Mutations of a minibinder against a DUF6314 family protein

Target, a DUF6314 family protein from Actinomycetes (possibly one domain of it): MERLPVHPVRDLFCYLRGTWRTTRSLLDRATGTTGTFTGMTIVGPDGARLSWHEEGRISWAGHDGTATRDYFLAPGTDPASALVVFPDGRPFHPLDLAAGSWTAQHLCSPDTYDVHYRAAGADELHIEWSVNGPHKDLLLRSVLTRKGIAE

Starting binder, 66 residues: MRRYEVIKKDGYPPMEIIELGDYVFQLYADGTVYALDRETNKVVLRIKVESYDGIDAVKAAREVLR

Co-folded model of the target and the binder:
């Protein structure tokens, strides 16, 4: 099996800043319910941090609507790393793209939350969340493509 | 212009807002979920969930609202 491309990131804040066209598939394998999100991810400066803002349209369980999501990135110990935090400052997970990919796990017994980041190129970022537990089997796959690059 | 109230909890906005069906769901970092009725703009549900994802939180809230 051929390995997927990875793009090492030396300066994470520089890499993430900007506007990304965002598509996300949502799959609840416990129920078979599917959905999608299409919109934008806007990453900008917020003092020493970056703000991460998503906005767009969501389709889930036969319903259409809108969704927004916000979190922040605090600088890590080196330029390729950060700590992702919620709006109230609580830590969510670390992020380090020096190798171009990254996996973190968050335990919320009895469930596990796994995230995998893959910088597929300078202008393409993949983010996959997998939630597994006795009554949960969620898979969320996002593709972020930097807006305006073709110019 | 927004058609719903964005509620701050302990001085902080929700981390995720999902408008779906008859409700606007607002998820906070501590696991609190509010559901607002889209027509009246009133909070009709407040629950606490163990979820870091807005769709999972919406599922839990909709089950209670049934």
């Amino acid at each position: 099996m051929e390995r997927l491309p990875v793009h090492p990131v030396r300066d994470l804040f520089c890499y993430l800043r900007g506007t990304w066209r965002t598509t996300r598939s949502l799959l609840d394998r416990a129920t078979g319910t599917t959905g999608t999100f299409t919109g934008m991810t806007i990453v900008g400066p917020d003092g020493a941090r970056l703000s991460w803002h998503e906005e767009g349209r969501i389709s889930w369980a036969g319903h259409d609507g809108t969704a927004t999501r916000d979190y922040f990135l605090a600088p890590g110990t080196d330029p390729a790393s950060a700590l992702v935090v919620f709006p109230d400052g609580r830590p969510f997970h670390p992020l380090d793209l020096a190798a171009g990919s990254w996996t973190a796990q968050h335990l919320c017994s009895p469930d596990t939350y796994d995230v995998h980041y893959r910088a597929a190129g300078a202008d393409e970022l993949h983010i996959e969340w997998s939630v597994n537990g006795p009554h949960k089997d969620l898979l969320l796959r996002s593709v972020l493509t930097r807006k305006g690059i073709a110019e | 212009m927004r058609r719903y109230e964005v509620i701050k909890k302990d001085g902080y906005p929700p981390m995720e807002i999902i408008e779906l069906g008859d409700y606007v769901f607002q998820l906070y970092a501590d696991g609190t979920v509010y559901a607002l009725d889209r027509e009246t703009n009133k909070v009709v549900l407040r629950i606490k969930v163990e979820s870091y994802d807005g769709i999972d939180a919406v599922k839990a809230a909709r089950e209670v609202l049934r």

The site lay mostly on target strands. In the starting design, binder Met15, Ile17 and Glu19 paired backbone to backbone with target Asp70, Thr68 and Thr66. Binder loops reached target Phe86, Pro87, Asp88 and the area around His106 and Tyr113, while the binder helix met target Leu26, Trp60, Asp28 and Lys136. All structures and binding outcomes here were computed, not measured.

Candidate 1. The starting binder, as the first working design, received Y12K and L36K. Binder Tyr12, in a loop, had rested on target Pro87 and Asp88; Leu36, on the fourth strand, had no consistent target contact. Scoring against the target placed the pair below the working design in predicted binding. Lys12 only grazed Asp88 and Lys36 stayed uninvolved. Binder Met15 reached target Tyr71 and binder Asp53 formed a salt bridge with target Arg69, apparently without compensating.

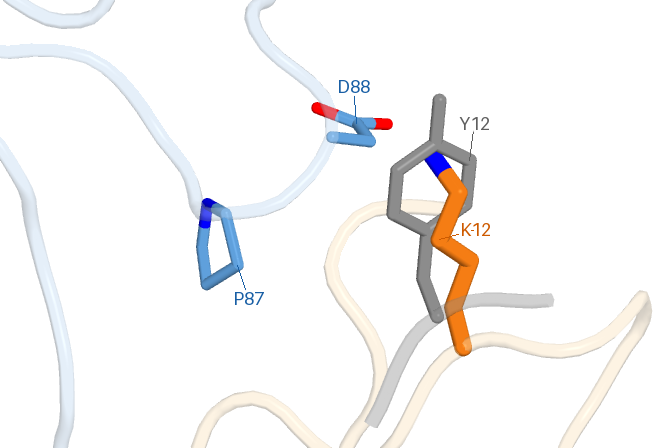
Y12K beside target Pro87 and Asp88, with the old side chain gray, the new one orange and target residues blue. Dashes in these pictures mark polar contacts in a single prediction; the text follows the consensus of the predictions, so the two can differ.

Candidate 2. P14Y changed a loop proline that had lightly touched target Pro87, and E16A a glutamate of the pairing strand that had lain against target Arg69. With these mutations, predicted affinity fell sharply. Tyr14 only brushed target Arg69 and Tyr71, Ala16 brushed Thr68, and binder Ala29 left target Phe86. Lost proline rigidity or lost packing against Arg69 could have been responsible.

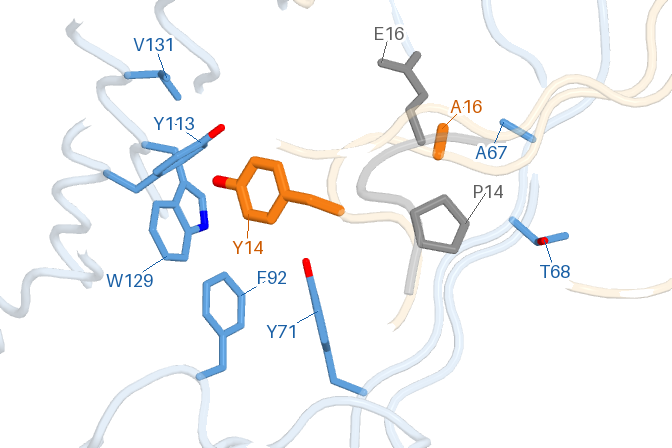
P14Y and E16A, with the old binder laid onto the new pose, near target residues including Thr68 and Tyr71.

Candidate 3. Y12K alone replaced the ring that had covered target Pro87 and Asp88. The variant's modelled interaction lost strength against the working design. Lys12 lay against Asp88 but not Pro87, suggesting that a flexible, charged chain covered this target loop less well than a flat ring, despite the nearby negative charge.

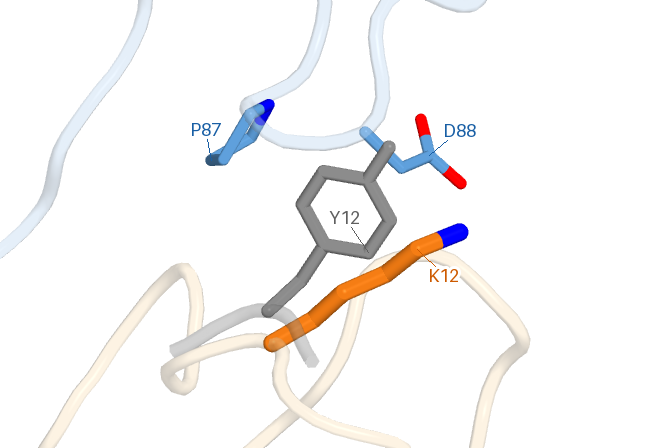
Y12K beside target Pro87 and Asp88.

Candidate 4. I17F and E19Q altered the pairing strand, where Ile17 and Glu19 had backbone hydrogen bonds to target Thr68 and Thr66, and Glu19 an additional bond to Thr66. The prediction put this candidate below the working design. The backbone pairing survived, but Gln19 lacked the additional bond. That loss was a plausible cause, though the bulkier Phe17 could not be excluded.

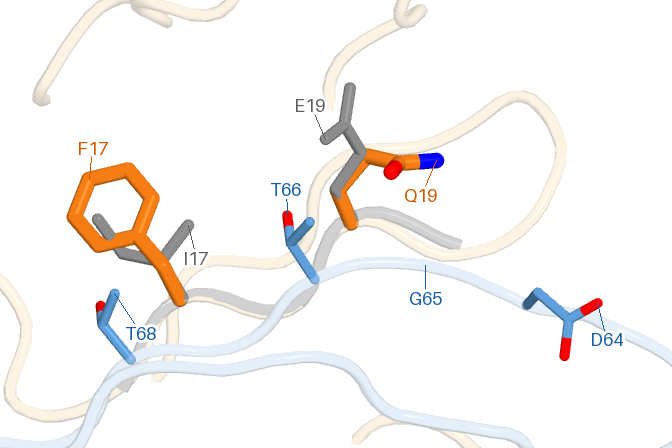
E19Q and I17F along target Asp64, Gly65, Thr66 and Thr68.

Candidate 5. A29F enlarged a loop residue that had sat against target Phe86. With this mutation, the binder's expected affinity fell. Phe29 kept Phe86 and also reached target Asp88 and Arg90, so lost contact did not explain the result. The ring may have fitted poorly beside those charged side chains.

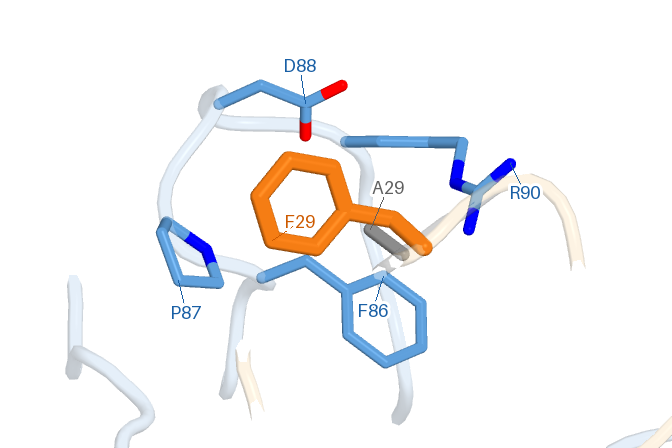
A29F beside target Phe86, Pro87, Asp88 and Arg90.

Candidate 6. Y52H changed a loop tyrosine nestled among target Phe86, Phe92, His106, Cys108 and Tyr113. The predicted interaction gained strength over the working design, and Y52H was carried forward. His52 stayed against Phe86 and hydrogen-bonded to His106 and, through its backbone, to Tyr113, while binder Ile55 lost target Ile58. The smaller, polar ring appeared to trade broad packing for better-matched hydrogen bonds.

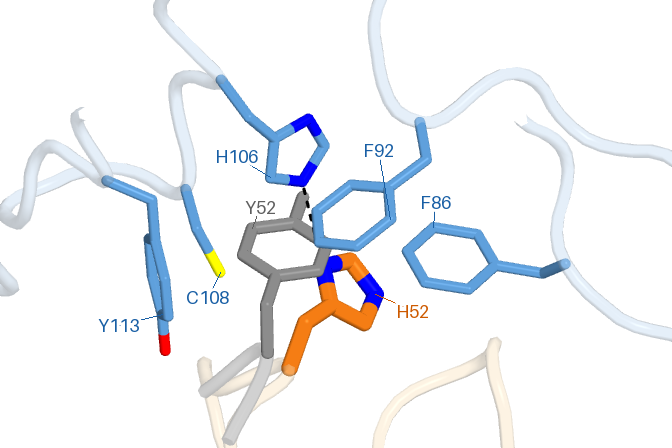
Y52H among target Phe86, Phe92, His106, Cys108 and Tyr113.

Candidate 7. E16Y, E50Q and R62K came together. Binder Glu16 had lain against target Arg69, the loop backbone of Glu50 had bonded to target Lys136, and helix residue Arg62 had grazed target His63. Scoring placed their predicted binding below that of the working design. Tyr16 added a hydrogen bond to Arg69, Gln50 added contact with target Cys108 and a bond to the Ser109 backbone, and Lys62 had no lasting contact. These changes, mostly gains, did not explain the decline.

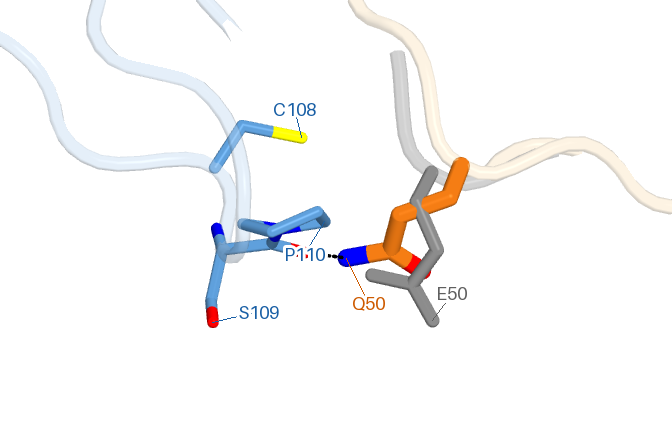
E50Q beside target Cys108, Ser109 and Pro110.

Candidate 8. M15L was combined with E50N. Binder Met15 had paired with target Asp70 and leaned on Phe86 and Pro87; Glu50 had its backbone bond to target Lys136. Computed affinity rose, and both mutations joined the working design. Leu15 preserved the methionine's contacts, while Asn50 kept Lys136 and added hydrogen bonds to the backbone of target Cys108 and Ser109. Binder His52 also settled against target His106. The short amide seemed suited to that stretch of backbone, but its contribution was not separated from the leucine's.

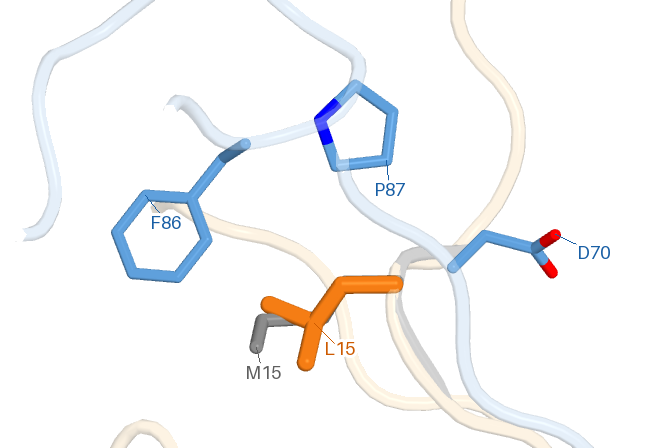
M15L beside target Asp70, Phe86 and Pro87.

Candidate 9. The mutations were I18F, S51V and R62Q. Strand residue Ile18 had rested on target Ile58, loop residue Ser51 had hydrogen-bonded to target Tyr113, and Arg62 had skimmed target His63. The modelled interaction was far weaker than the working design's. Phe18 touched target Ile58 and Ala67, and Gln62 still skimmed His63. Val51 lost the Tyr113 bond, and binder Asn50 lost its bonds to target Cys108 and Lys136. Replacing a hydroxyl with a branched nonpolar group may have disturbed this loop, although Phe18 could also have contributed.

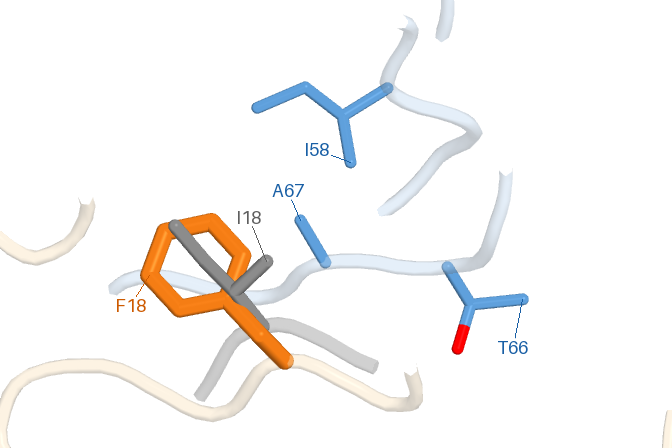
I18F beside target Ile58, Thr66 and Ala67.

Candidate 10. I18A shortened the side chain on target Ile58, and D53N neutralized a loop aspartate loosely touching target Arg69, Tyr113, Leu138 and Leu140. The calculation placed the pair far below the working design. Ala18 lost Ile58, which binder Leu20 now touched, and Asn53 no longer reached Arg69. Both reduced hydrophobic cover and the missing charge were possible causes.

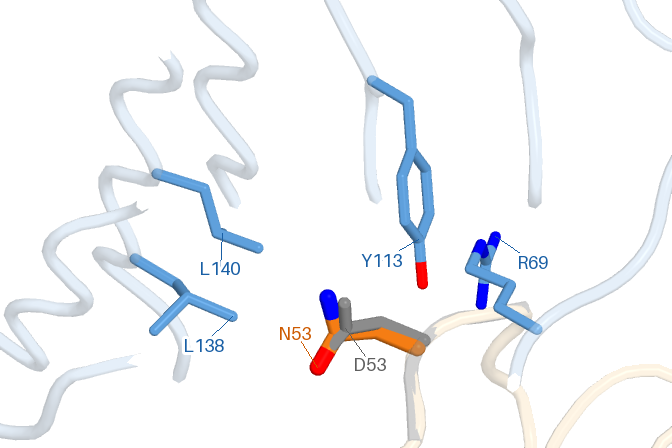
D53N near target Arg69, Tyr113, Leu138 and Leu140.

Candidate 11. D53E lengthened the same aspartate, which had only just reached target Arg69. Predicted affinity held steady, and the working design was unchanged. Glu53 formed a salt bridge with Arg69, and binder Leu15 gained target Tyr71. The cost of ordering and desolvating the longer side chain may have offset the bridge.

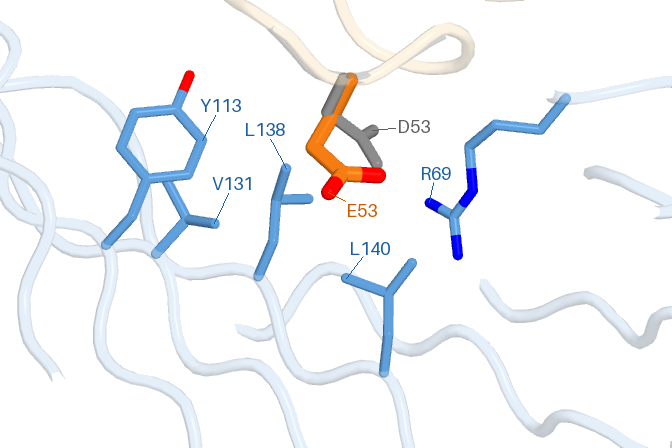
D53E near target Arg69, Tyr113, Val131, Leu138 and Leu140.

Candidate 12. P14V, L20R and N50L were applied together. Binder Pro14 had grazed target Pro87, strand residue Leu20 had lain against target Trp60, His63 and Asp64, and Asn50 had bonded to target Cys108, Ser109 and Lys136. The predicted interaction lost much of its strength. The binder could not be placed reliably, so no new contacts could be read. Chemistry suggested several possible costs: a looser loop, a charge in place of hydrophobic packing, and a lost amide.

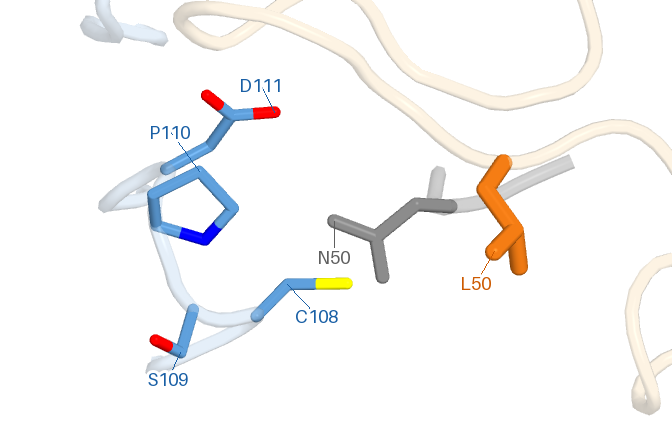
N50L, with the variant laid onto the earlier design's pose, near target Cys108, Ser109, Pro110 and Asp111.

Candidate 13. D10N removed a charge from a loop position with no stable target contact. Scoring left its predicted binding level with the working design, and it was not kept. Asn10 also stayed clear of the target, which probably explained the indifference.

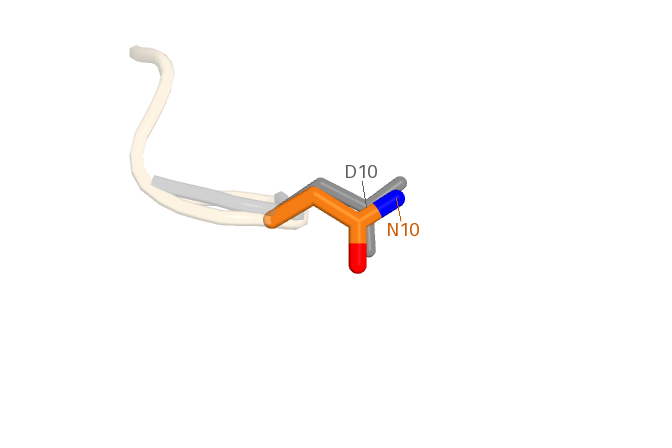
D10N, with no target residue close enough to be drawn.

Candidate 14. R2P replaced an arginine near the binder's amino terminus that had no persistent target partner. Expected affinity stayed about the same, and Arg2 was retained. Pro2 found no partner either. Binder His52 lost its packing against target His106, apparently at little cost.

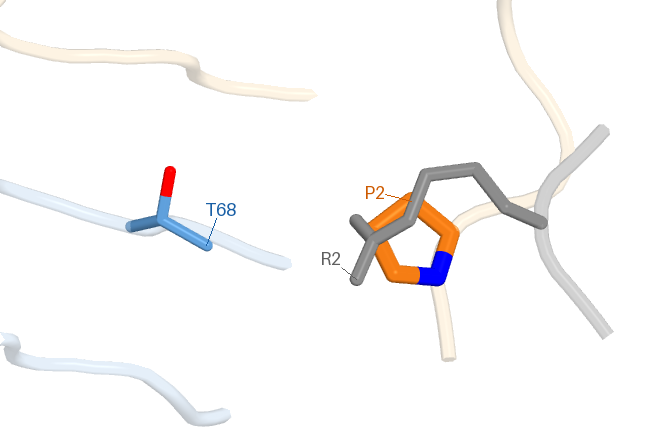
R2P with target Thr68.

Candidate 15. Y12F and N50P changed the ring resting on target Asp88 and the amide bonded to the backbone of target Cys108 and Ser109. The modelled interaction kept the strength of the working design, and neither mutation was adopted. Phe12 still covered Asp88, suggesting that the hydroxyl was dispensable. Pro50 lost the amide's bonds but kept the backbone bond to target Lys136 and met Pro110. Binder Ile55 regained target Ile58, while binder Asp56 came near the like-charged target Asp111. Gains and losses may have cancelled.

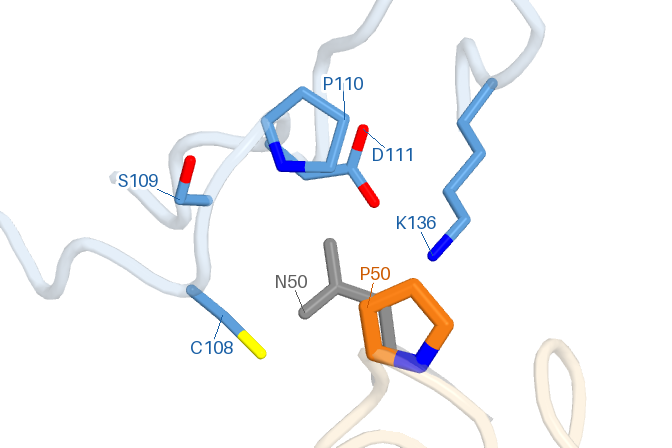
N50P beside target Cys108, Ser109, Pro110, Asp111 and Lys136.

Candidate 16. P14V and E19R replaced the proline at the edge of target Pro87 and the glutamate bonded to target Thr66. The prediction ranked them far below the working design. Val14 still grazed Pro87, and Arg19 kept only the backbone pairing. Binder Pro13 took over from Tyr12 against target Asp88. A shifted loop, the missing Thr66 bond or the reversed charge could each have contributed.

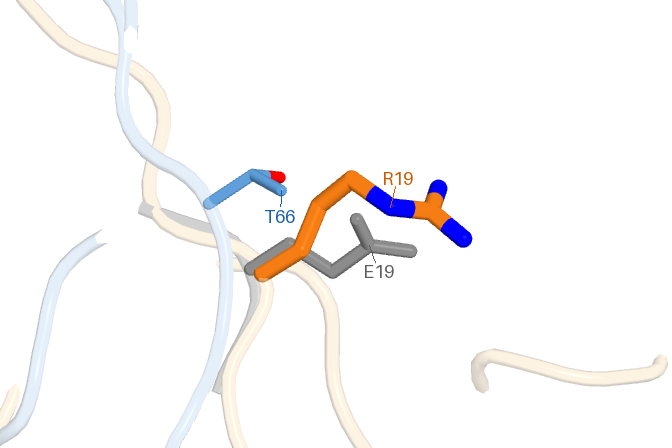
E19R beside target Thr66.

Candidate 17. K42E reversed the charge of a loop residue outside the interface. The binder's computed affinity held steady, and the mutation was dropped. Glu42 likewise made no lasting contact and was probably too distant for its charge to matter.

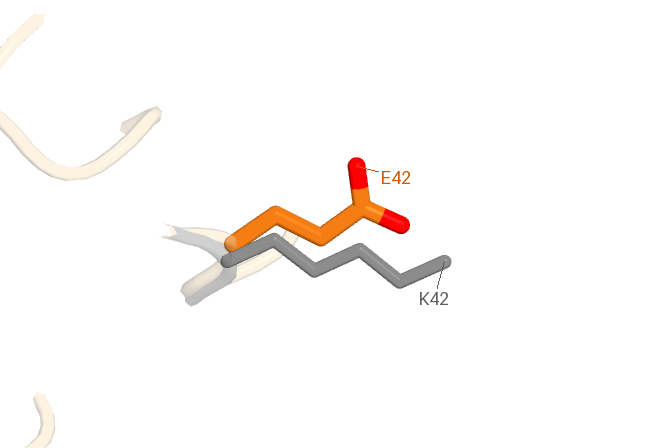
K42E, with no target residue near enough to be drawn.

Candidate 18. D53S was paired with D56E. Binder Asp53 had loosely touched target Arg69, Tyr113, Leu138 and Leu140, and helix residue Asp56 had a salt bridge with target Lys136. The predicted interaction matched that of the working design, which stayed as it was. Ser53 made only glancing contacts. Glu56 lay against target Lys136 and Leu138 but lost the bridge and approached the like-charged Asp28. Added packing may have balanced poorer electrostatics.

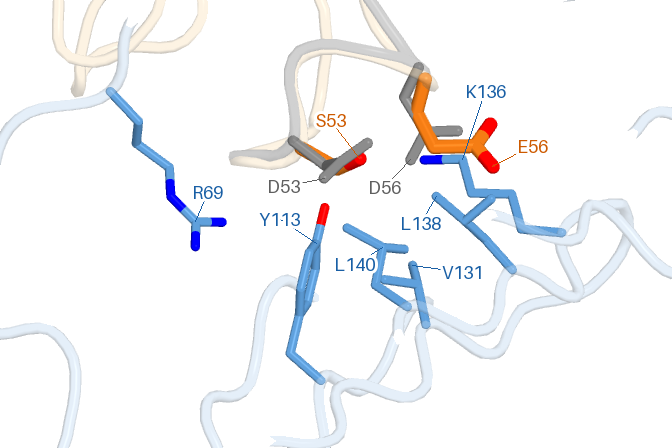
D56E and D53S near target residues including Arg69, Tyr113, Lys136 and Leu138.

Candidate 19. E5K, D53E and V64A were combined. Neither Glu5, in a loop, nor Val64, in the helix, had engaged the target, while Asp53 had lightly touched target Arg69 and its neighbours. Scoring placed the candidate above the working design in predicted binding, and all three mutations were kept. Glu53 formed the salt bridge with Arg69; Lys5 and Ala64 remained outside the interface. Since D53E alone had been neutral, the contacts did not explain the gain. The other mutations may have acted indirectly, through the binder's fold or charge.

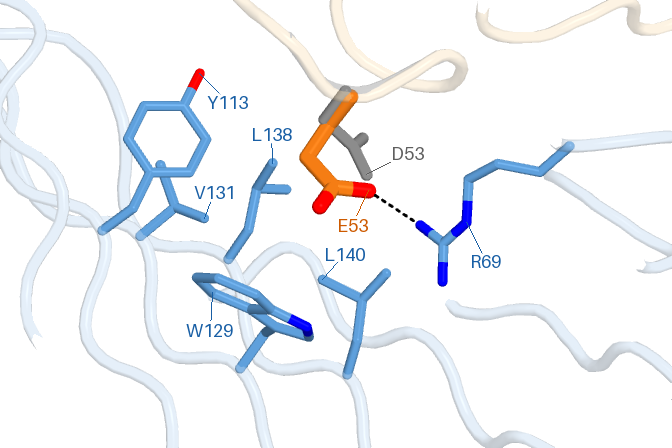
D53E near target Arg69, Tyr113, Trp129, Val131, Leu138 and Leu140.

Candidate 19 was the best design overall, carrying E5K, M15L, E50N, Y52H, D53E and V64A. Its predicted binding was far better than the starting binder's, and its interface was modelled with confidence.

Final binder: MRRYKVIKKDGYPPLEIIELGDYVFQLYADGTVYALDRETNKVVLRIKVNSHEGIDAVKAAREALR

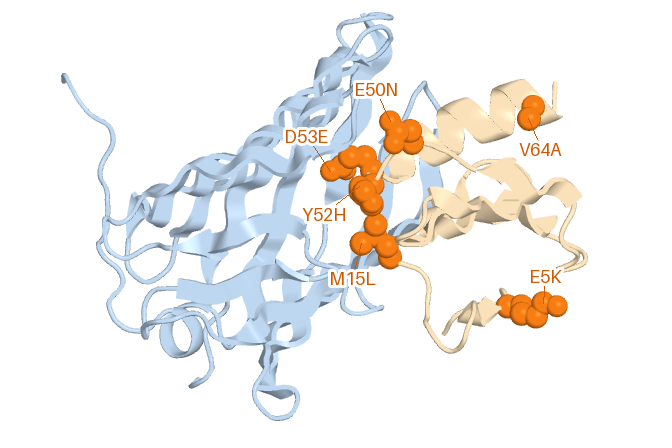
The whole final complex, with the target pale blue, the binder pale orange and side chains that differ from the start as orange spheres.

The predictions favored a binder that paired positions 15, 17 and 19 with the backbone of target Asp70, Thr68 and Thr66. Aliphatic side chains supported this strand: Leu15 against target Tyr71, Phe86 and Pro87, Ile18 against target Ile58, and Leu20 against target Trp60 and His63. Binder Glu16 lay on target Arg69, and Glu19 added a hydrogen bond to Thr66. Beside the target loop from Phe86 to Asp88, the predictions preferred an aromatic ring at binder position 12 and a small residue at 29.

They also favored a polar binder loop, with Asn50 bonded to the backbone of target Cys108 and Ser109, Ser51 to target Tyr113, and His52 to target His106 and Tyr113. Only Y52H improved the prediction as a single mutation. Proline at 50 was tolerated alongside Y12F, and the bridge from Glu53 to target Arg69 accompanied a gain only in combination. On the helix, hydrophobic Ile55 covered target Leu26 and Trp60, while Asp56 and Lys59 complemented the charges of target Lys136 and Asp28.

The predictions argued directly against lysine at binder position 12 and phenylalanine at 29. Every candidate that replaced binder Pro14, Glu16, Ile17, Ile18, Glu19, Leu20, Ser51 or Arg62 also fared worse, though always with other mutations present, so these residues looked safest left alone without being proven essential. Extra contacts by themselves did not reliably improve predicted binding.